# Minibinder variants against a *Limosilactobacillus fermentum* glycerophosphodiester phosphodiesterase family protein

Target sequence: MSFDDYLAAAEQNHQRLIVELKATPHDSKGLLARFNQRYGARLIKDGDMVHSLDYTYVAKLHRLSPKLTVLYCMAYNFTNPAREADGVTAEYSTLNHRFIDAAHQRHQLVMAWTVNNAGAMKQALFDHADGVITDRVSTLNKVIKEVRTNDTLESRLVNYFNPLPNLE

Starting binder: EFVVKDPKKVTKKQLTALMKAQLDALNKGGIVEPENADKDGDDDDDKIKYKAKYAVSLKDKGKVWIHVLL

Folding the sequences together gives this model.
């Protein structure tokens, strides 16, 4: 299916997209400029996002379309602050609260992928990730309900005995 | 030049059915796994099981993106 047809269907149904651009050795010159010309304004208006494993693609698209949310998809690079991106989509086992706090201090988003088990979903919530990428949305809904119920109880008990300041 | 790389090769009708199932889940305050959303319509082409990957906001209730590979 063409992306023209896919995006039109998403817009008709008010469905947001996160679009992965996969860099290949056969990519034609000016690919990102043509992508931005055809889709950039629509993706911005629709509240869509783009991410890529190729930081060069991320940085170039971010410069071409500053209002488009472009995320660096990180598998193995723990030290790249992704300064030419709006944030990262990172493999969940590489994330912790300190990484996410550092990203938020840079005004960057952190999305965890691919989070398909309840333990990893809870960890993403406790670490204050902005979101998760998952195949298991019904599991995620259950986890969110559980954590928010428990968080309310825990918050009351902590406030009763000794309210804690913001912890890291 | 921009083509969706989907190994499941969904039709436009199946894609519309998936997106409608997503909207119905949002109305219930949740998100339906599309594995069971390939239903019934009045058309035989709607019988394909379809799994989608989603980005889900943990901060904005009900905010969800369908993952698309180009």
């Amino acid at each position: 299916m063409s992306f023209d047809d896919y995006l039109a269907a998403a817009e008709q149904n008010h469905q947001r997209l996160i679009v992965e651009l996969k860099a290949t050795p056969h990519d034609s010159k000016g690919l990102l400029a043509r992508f931005n010309q055809r889709y950039g304004a629509r993706l911005i208006k629709d509240g869509d996002m783009v991410h890529s494993l190729d930081y060069t693609y991320v940085a170039k698209l971010h410069r071409l379309s500053p209002k488009l949310t472009v995320l660096y998809c990180m598998a193995y690079n723990f030290t790249n602050p992704a300064r030419e991106a709006d944030g990262v989509t990172a493999e969940y086992s590489t994330l912790n609260h300190r990484f996410i706090d550092a990203a938020h201090q840079r005004h960057q988003l952190v999305m965890a992928w691919t989070v398909n088990n309840a333990g990893a979903m809870k960890q993403a919530l406790f670490d204050h990730a902005d979101g998760v990428i998952t195949d298991r949305v019904s599991t995620l809904n259950k986890v969110i309900k559980e954590v928010r119920t428990n968080d309310t109880l825990e918050s009351r008990l902590v406030n009763y005995f000794n309210p804690l300041p913001n912890l890291e | 030049e921009f083509v969706v790389k989907d190994p499941k090769k969904v039709t436009k009708k199946q894609l519309t059915a998936l997106m409608k199932a997503q909207l119905d889940a949002l109305n219930k305050g949740g998100i339906v796994e599309p594995e069971n959303a390939d239903k019934d319509g009045d058309d035989d082409d709607d019988k394909i099981k379809y799994k989608a990957k989603y980005a889900v906001s943990l901060k904005d209730k009900g905010k969800v993106w369908i993952h698309v590979l180009l």

All structures and binding outcomes here are computed predictions, not laboratory measurements.

## 1. V10L + L23V

Introducing V10L + L23V into the binder leaves its predicted affinity about the same. Loop position 10 only grazes target Met1 with either side chain. In helix 1, Val23 meets target Asn13 and Gln15, whereas Leu23 had no steady partner. Mutations are carried forward only when a variant improves, so the starting design remains the current lead.

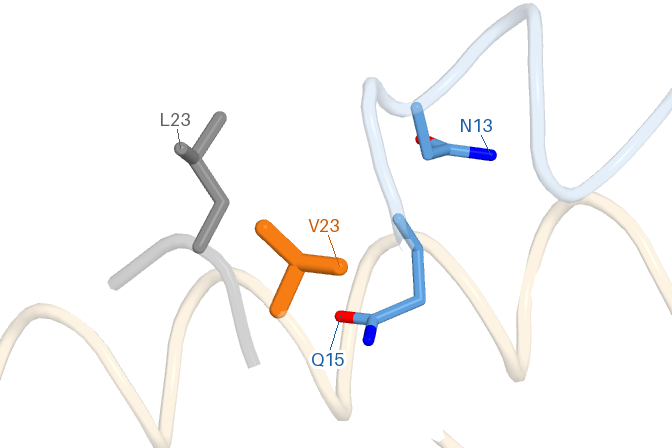
L23V near target Asn13 and Gln15, with the old side chain gray, the new one orange and target residues blue. Only one of the repeated predictions is pictured each time, with dashes for its possible hydrogen bonds; the text goes by what most predictions agree on, which may be fewer bonds.

## 2. L15A + K20A

Predicted binding with L15A + K20A holds. Both positions lie in helix 1. Leu15 rested against target Met1, Tyr6 and Ala9, while the smaller Ala15 touches Met1 and Asp5. Ala20 gives up only a faint contact with target Asn13. Binder Leu18 now reaches Met1 and Tyr6, perhaps compensating for the lost bulk.

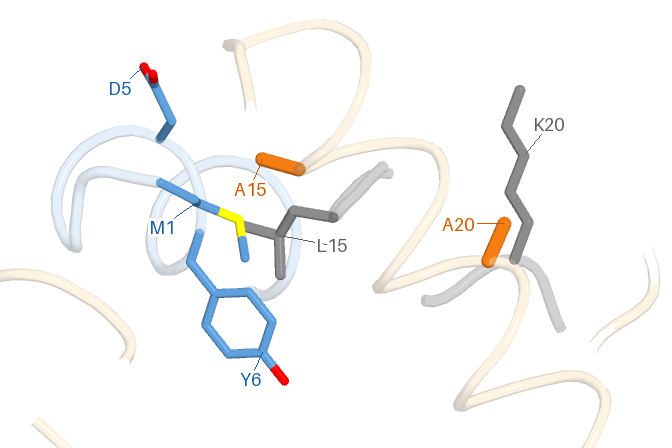
L15A + K20A near target Met1, Asp5 and Tyr6, with the old binder overlaid on the new pose.

## 3. Y54F

Against the target, the Y54F form is predicted to perform on a par with the current lead. This strand 1 residue keeps its backbone hydrogen bond to target Thr134 and its packing against Val137. Neither uses the tyrosine hydroxyl, which appears dispensable.

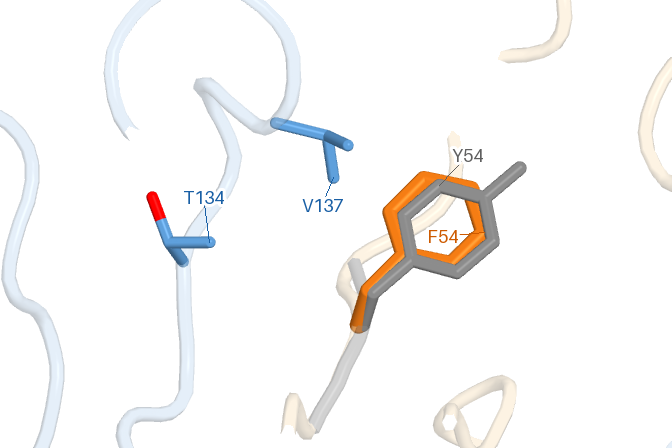
Y54F beside target Thr134 and Val137.

## 4. L58F + L70K

There is reason to expect that L58F + L70K makes binding far weaker. The model cannot place this variant reliably. Loop residue Leu58 sat among target residues including Ala124, Leu125 and Ile144, and Leu70, ending strand 2, lay against target Phe3, Val19, Leu21 and Phe35. A ring might crowd the former site, or a charge might be costly in the nonpolar latter one. This variant cannot separate the two.

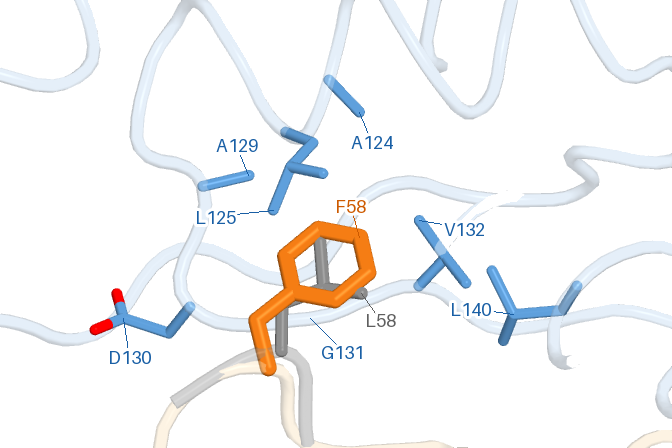
L58F with target residues including Ala124, Leu125 and Asp130.

## 5. K53R + W65Y

Introducing K53R + W65Y keeps predicted affinity level. In strand 1, Arg53 retains contact with target Ile133, reaches Thr114 and forms a salt bridge with Asp135. In strand 2, Tyr65 preserves the tryptophan's packing against target Arg16, Leu17, Ile18 and Met49 but loses its hydrogen bond to the Gly47 backbone. Gain and loss may cancel, or both may be minor.

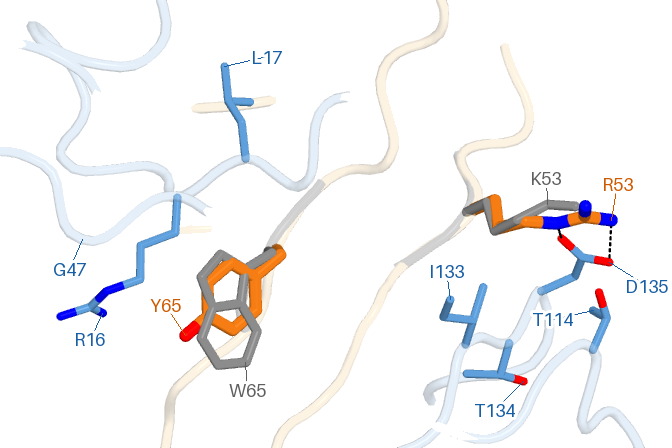
K53R + W65Y with target residues including Arg16, Gly47, Ile133 and Asp135.

## 6. E1Q

Modelled binding with E1Q holds. At the binder's N-terminus, Glu1 formed a salt bridge with target Arg34, hydrogen-bonded to Ser28 and touched Leu31. Neutral Gln1 has no steady partner. The old contacts may be worth little, or a new salt bridge from binder Lys53 to target Asp135 may offset them.

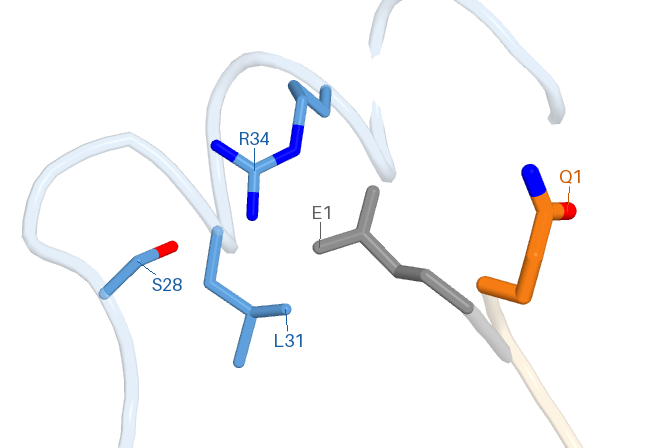
E1Q near target Ser28, Leu31 and Arg34.

## 7. K63S

The K63S form is predicted to perform as well as the current lead. In strand 2, Lys63 lay against target Arg16, which has the same charge. Ser63 hydrogen-bonds to it instead, a chemically reasonable exchange that brings no evident advantage.

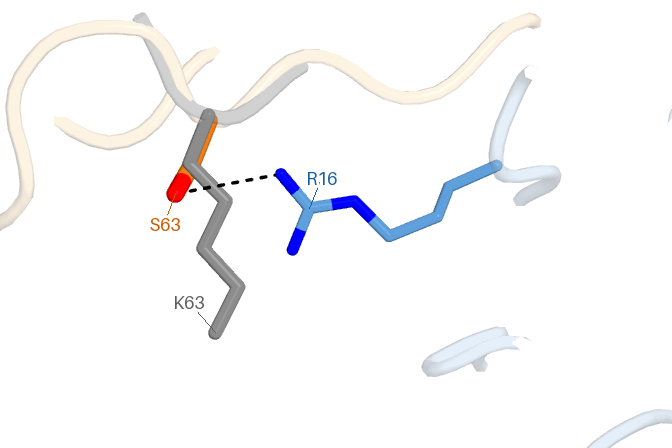
K63S beside target Arg16.

## 8. L58I

L58I is expected to make binding neither stronger nor weaker. Isoleucine, branched closer to the backbone, loses target Ala124 and Ile144 but still touches Leu125, Ala129, Asp130 and Gly131. The backbone hydrogen bond to Asp130 survives, and another forms with target Arg148. The site seems to tolerate a different nonpolar shape.

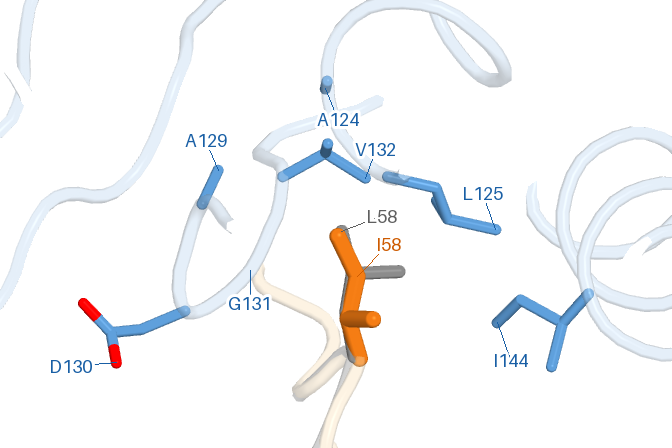
L58I with target residues including Ala124, Leu125, Asp130 and Ile144.

## 9. P7A + I31E

Introducing P7A + I31E raises predicted affinity, and this variant becomes the current lead. Both positions are in loops. Pro7 had no steady contact, whereas Ala7 rests against target Tyr6; removing proline also frees the backbone. Glu31 leaves the isoleucine's contact with target Val137 and brushes Asn141 and Lys145, polar surroundings that may suit a carboxylate. Either mutation, or both, could be responsible.

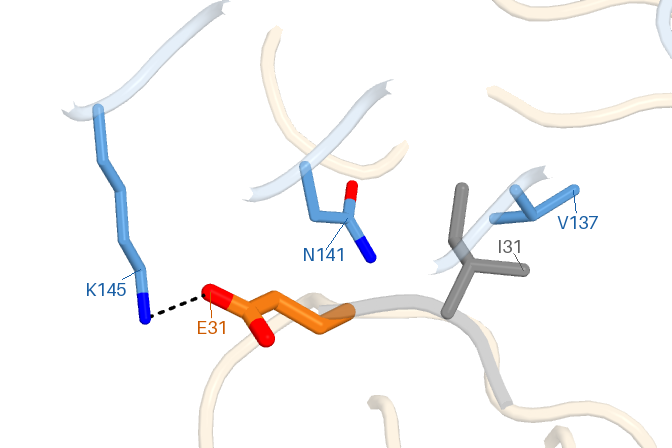
I31E near target Val137, Asn141 and Lys145.

## 10. Q22L

Predicted binding with Q22L improves, giving a new current lead. In helix 1, Gln22 only skimmed target Gln15, and Leu22 skims Gln15 and Val137, which hardly explains the gain. Elsewhere, binder Ala7 and Lys8 gain backbone hydrogen bonds to target Met1, while binder Lys12 loses its salt bridge to target Asp5 and helix 1 sheds some packing. Leucine may act indirectly, by changing how the helix and preceding loop settle.

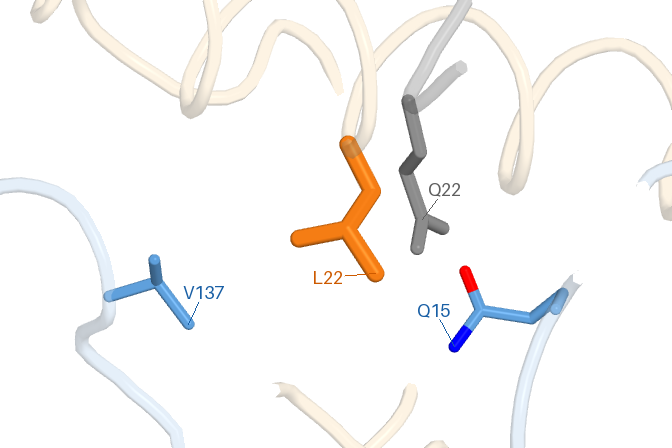
Q22L near target Gln15 and Val137.

## 11. L15M + L69Y

Against the target, the L15M + L69Y form is predicted to perform worse than the current lead. In helix 1, Met15 keeps target Met1 and Tyr6 and adds Ala9. In strand 2, Tyr69 lies against target Glu20, as leucine did. Binder Ala7 loses target Tyr6, but other contacts form, so the cause is unclear.

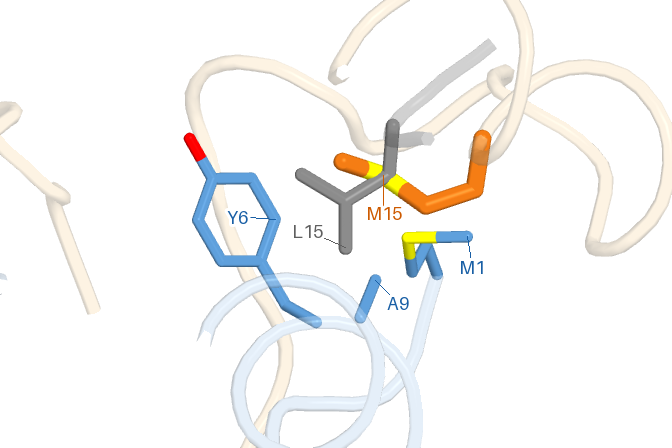
L15M near target Met1, Tyr6 and Ala9, with the old binder overlaid on the new pose.

## 12. I66V

There is reason to expect that I66V weakens binding. The shorter strand 2 side chain still touches target Gln15, and the backbone still pairs with Arg16 and Ile18. However, binder Ala7 and Lys8 lose their hydrogen bonds to target Met1, and Ala7 leaves Tyr6. Isoleucine's extra carbon may help support the packing that positions this loop.

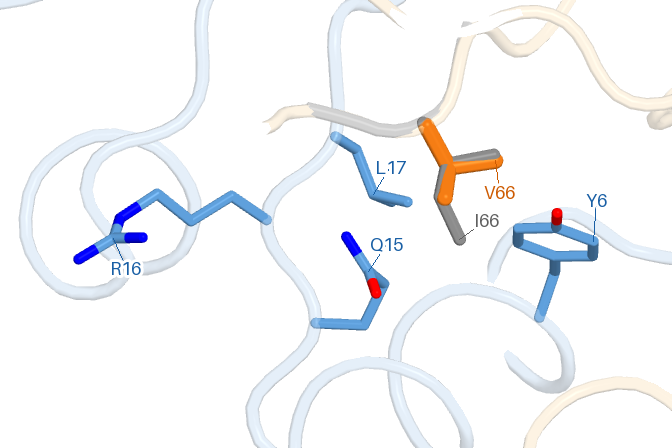
I66V with target Tyr6, Gln15, Arg16 and Leu17.

## 13. M19K + K59Y

Introducing M19K + K59Y sharply lowers predicted affinity. In helix 1, Met19 covered target Ala9, Ala10, Asn13 and Gln15, while Lys19 retains only Ala9 and Asn13. Loop residue 59 moves from target Asp130 to Asn162. Placing a charge against alanines and removing one beside an aspartate are both plausible costs, and neither is isolated.

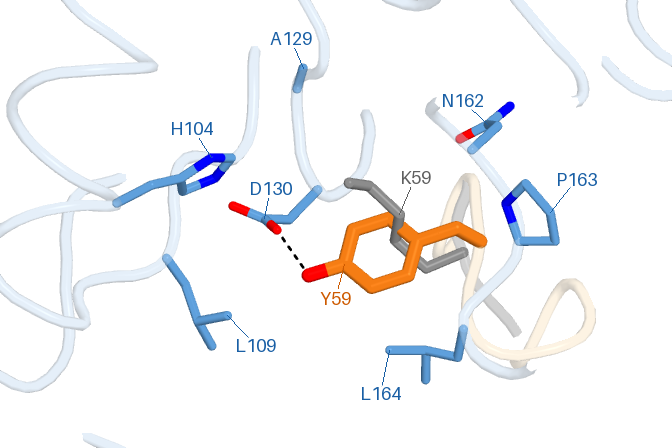
K59Y with target residues including His104, Asp130 and Asn162.

## 14. L58F

Predicted binding with L58F holds. The ring keeps all the leucine's contacts and also reaches target Val132 and Leu140. Since phenylalanine fits here, L70K is the likelier cause of the loss in variant 4, although that variant was built on an earlier lead.

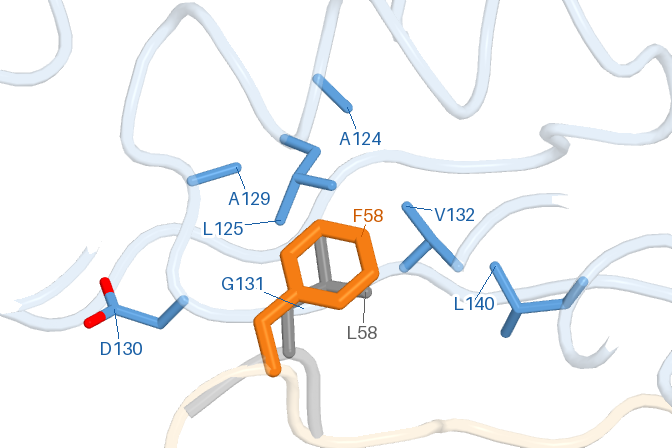
L58F with target residues including Leu125, Val132 and Leu140.

## 15. V10L + E33D

The V10L + E33D form is predicted to perform far worse than the current lead. Position 10 still just grazes target Met1, and loop position 33 has no steady partner before or after. Farther away, binder Ala7 and Lys8 lose their hydrogen bonds to Met1, and binder Tyr50 loses its bond to target Tyr6. V10L was tolerated in variant 1, which casts some suspicion on E33D.

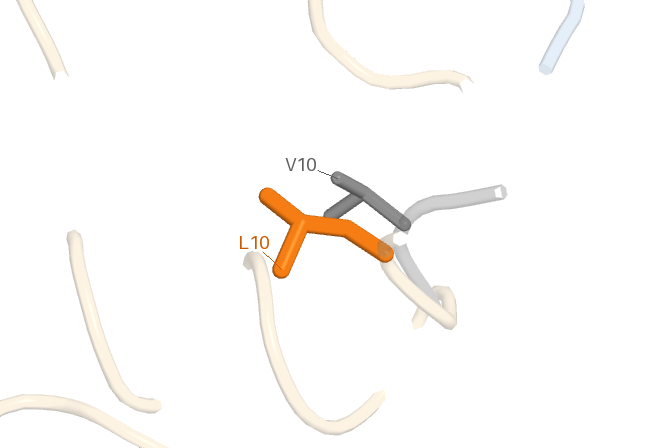
V10L, with no target residue near enough to be drawn.

## 16. E33D + Y54F

E33D + Y54F is expected to make binding weaker. Phe54 preserves the contacts with target Thr134 and Val137, and Asp33 again has no steady partner. Y54F alone was neutral in variant 3, so E33D is the probable liability. Contacts do not explain why; the shorter side chain may alter the binder's own loop.

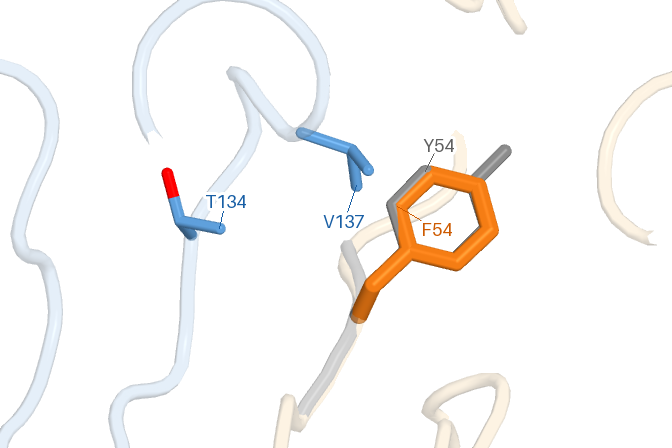
Y54F next to target Thr134 and Val137.

## 17. V56I

Introducing V56I leaves predicted affinity much as it was. This strand 1 residue keeps its backbone pairing with target Val132 and its contact with Leu140, and now reaches Val137. The nonpolar site apparently has room for another carbon without rewarding it.

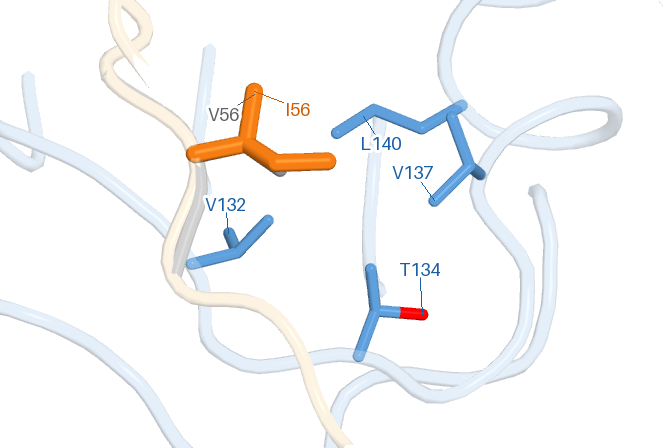
V56I with target Val132, Thr134, Val137 and Leu140.

## 18. I66W

Modelled binding with I66W worsens. Trp66 keeps the existing contacts, adds packing against target Tyr6 and Leu17, and hydrogen-bonds to Tyr6. Yet binder Tyr50 no longer packs against Tyr6, and the Ala7 and Lys8 bonds to target Met1 disappear. Valine also cost these bonds, suggesting that position 66 needs a particular size.

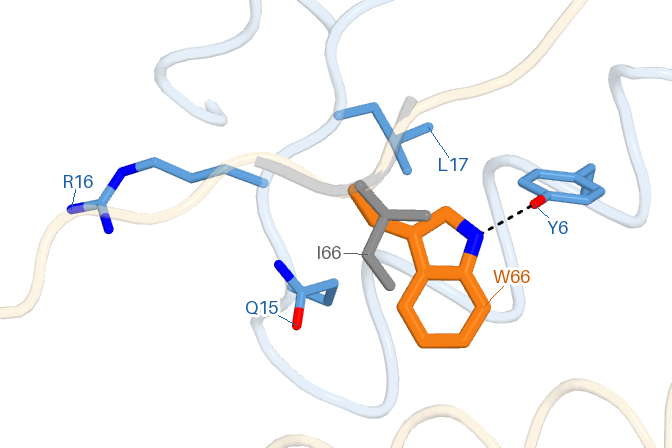
I66W with target Tyr6, Gln15, Arg16 and Leu17.

## 19. F2T

Against the target, the F2T form is predicted to perform far worse than the current lead. In the N-terminal loop, Phe2 nestled against target Leu31, Phe35 and Tyr39 and paired its backbone with Phe3. Small, polar Thr2 holds none of these, and binder Val4 also loses target Met1, Phe3 and Tyr6. The ring probably anchors the whole segment.

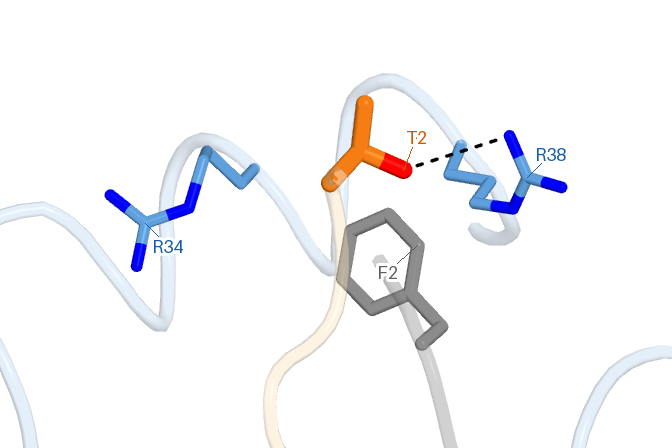
F2T near target Arg34 and Arg38, with the old binder overlaid on the new pose.

## The final design

The best design is variant 10, carrying P7A + Q22L + I31E. It is predicted to bind far better than the starting design, with a confidently modelled interface.

Final binder: EFVVKDAKKVTKKQLTALMKALLDALNKGGEVEPENADKDGDDDDDKIKYKAKYAVSLKDKGKVWIHVLL

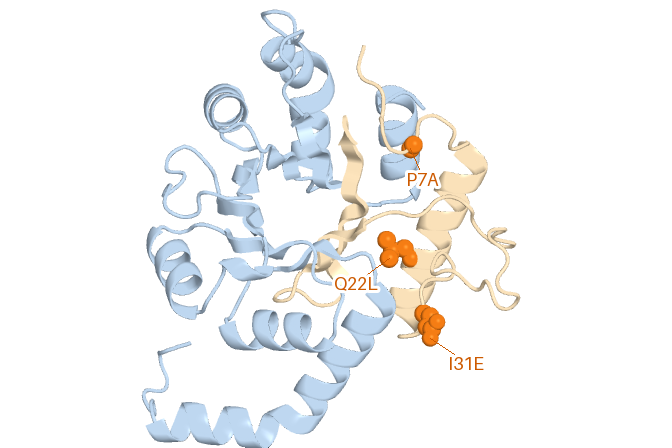
The final complex, with the target pale blue, the binder pale orange and side chains that differ from the start as orange spheres.

## What the predictions favor

The modelled interface rests on backbone pairing: binder Tyr54, Val56 and Leu58 with target Thr134, Val132 and Asp130, and binder Ile66, Val68 and Leu70 with target Arg16, Ile18 and Glu20.

Around this framework, the predictions favor a large nonpolar side chain such as phenylalanine at binder position 2, isoleucine at 66 and, by inference, leucine at 70. Other sites are more permissive: tyrosine or phenylalanine serves at 54, valine or isoleucine at 56, and leucine, isoleucine or phenylalanine at 58. They also favor Leu22 and the Ala7 and Glu31 pair, with the binder's N-terminal loop held against target Met1 and Tyr6.

They argue against a small polar residue at 2, valine or tryptophan at 66, and probably lysine at 70 and aspartate at 33. M19K + K59Y and L15M + L69Y are disfavored as pairs. Extra contacts alone are a poor guide against this target, since a local gain can come with losses elsewhere.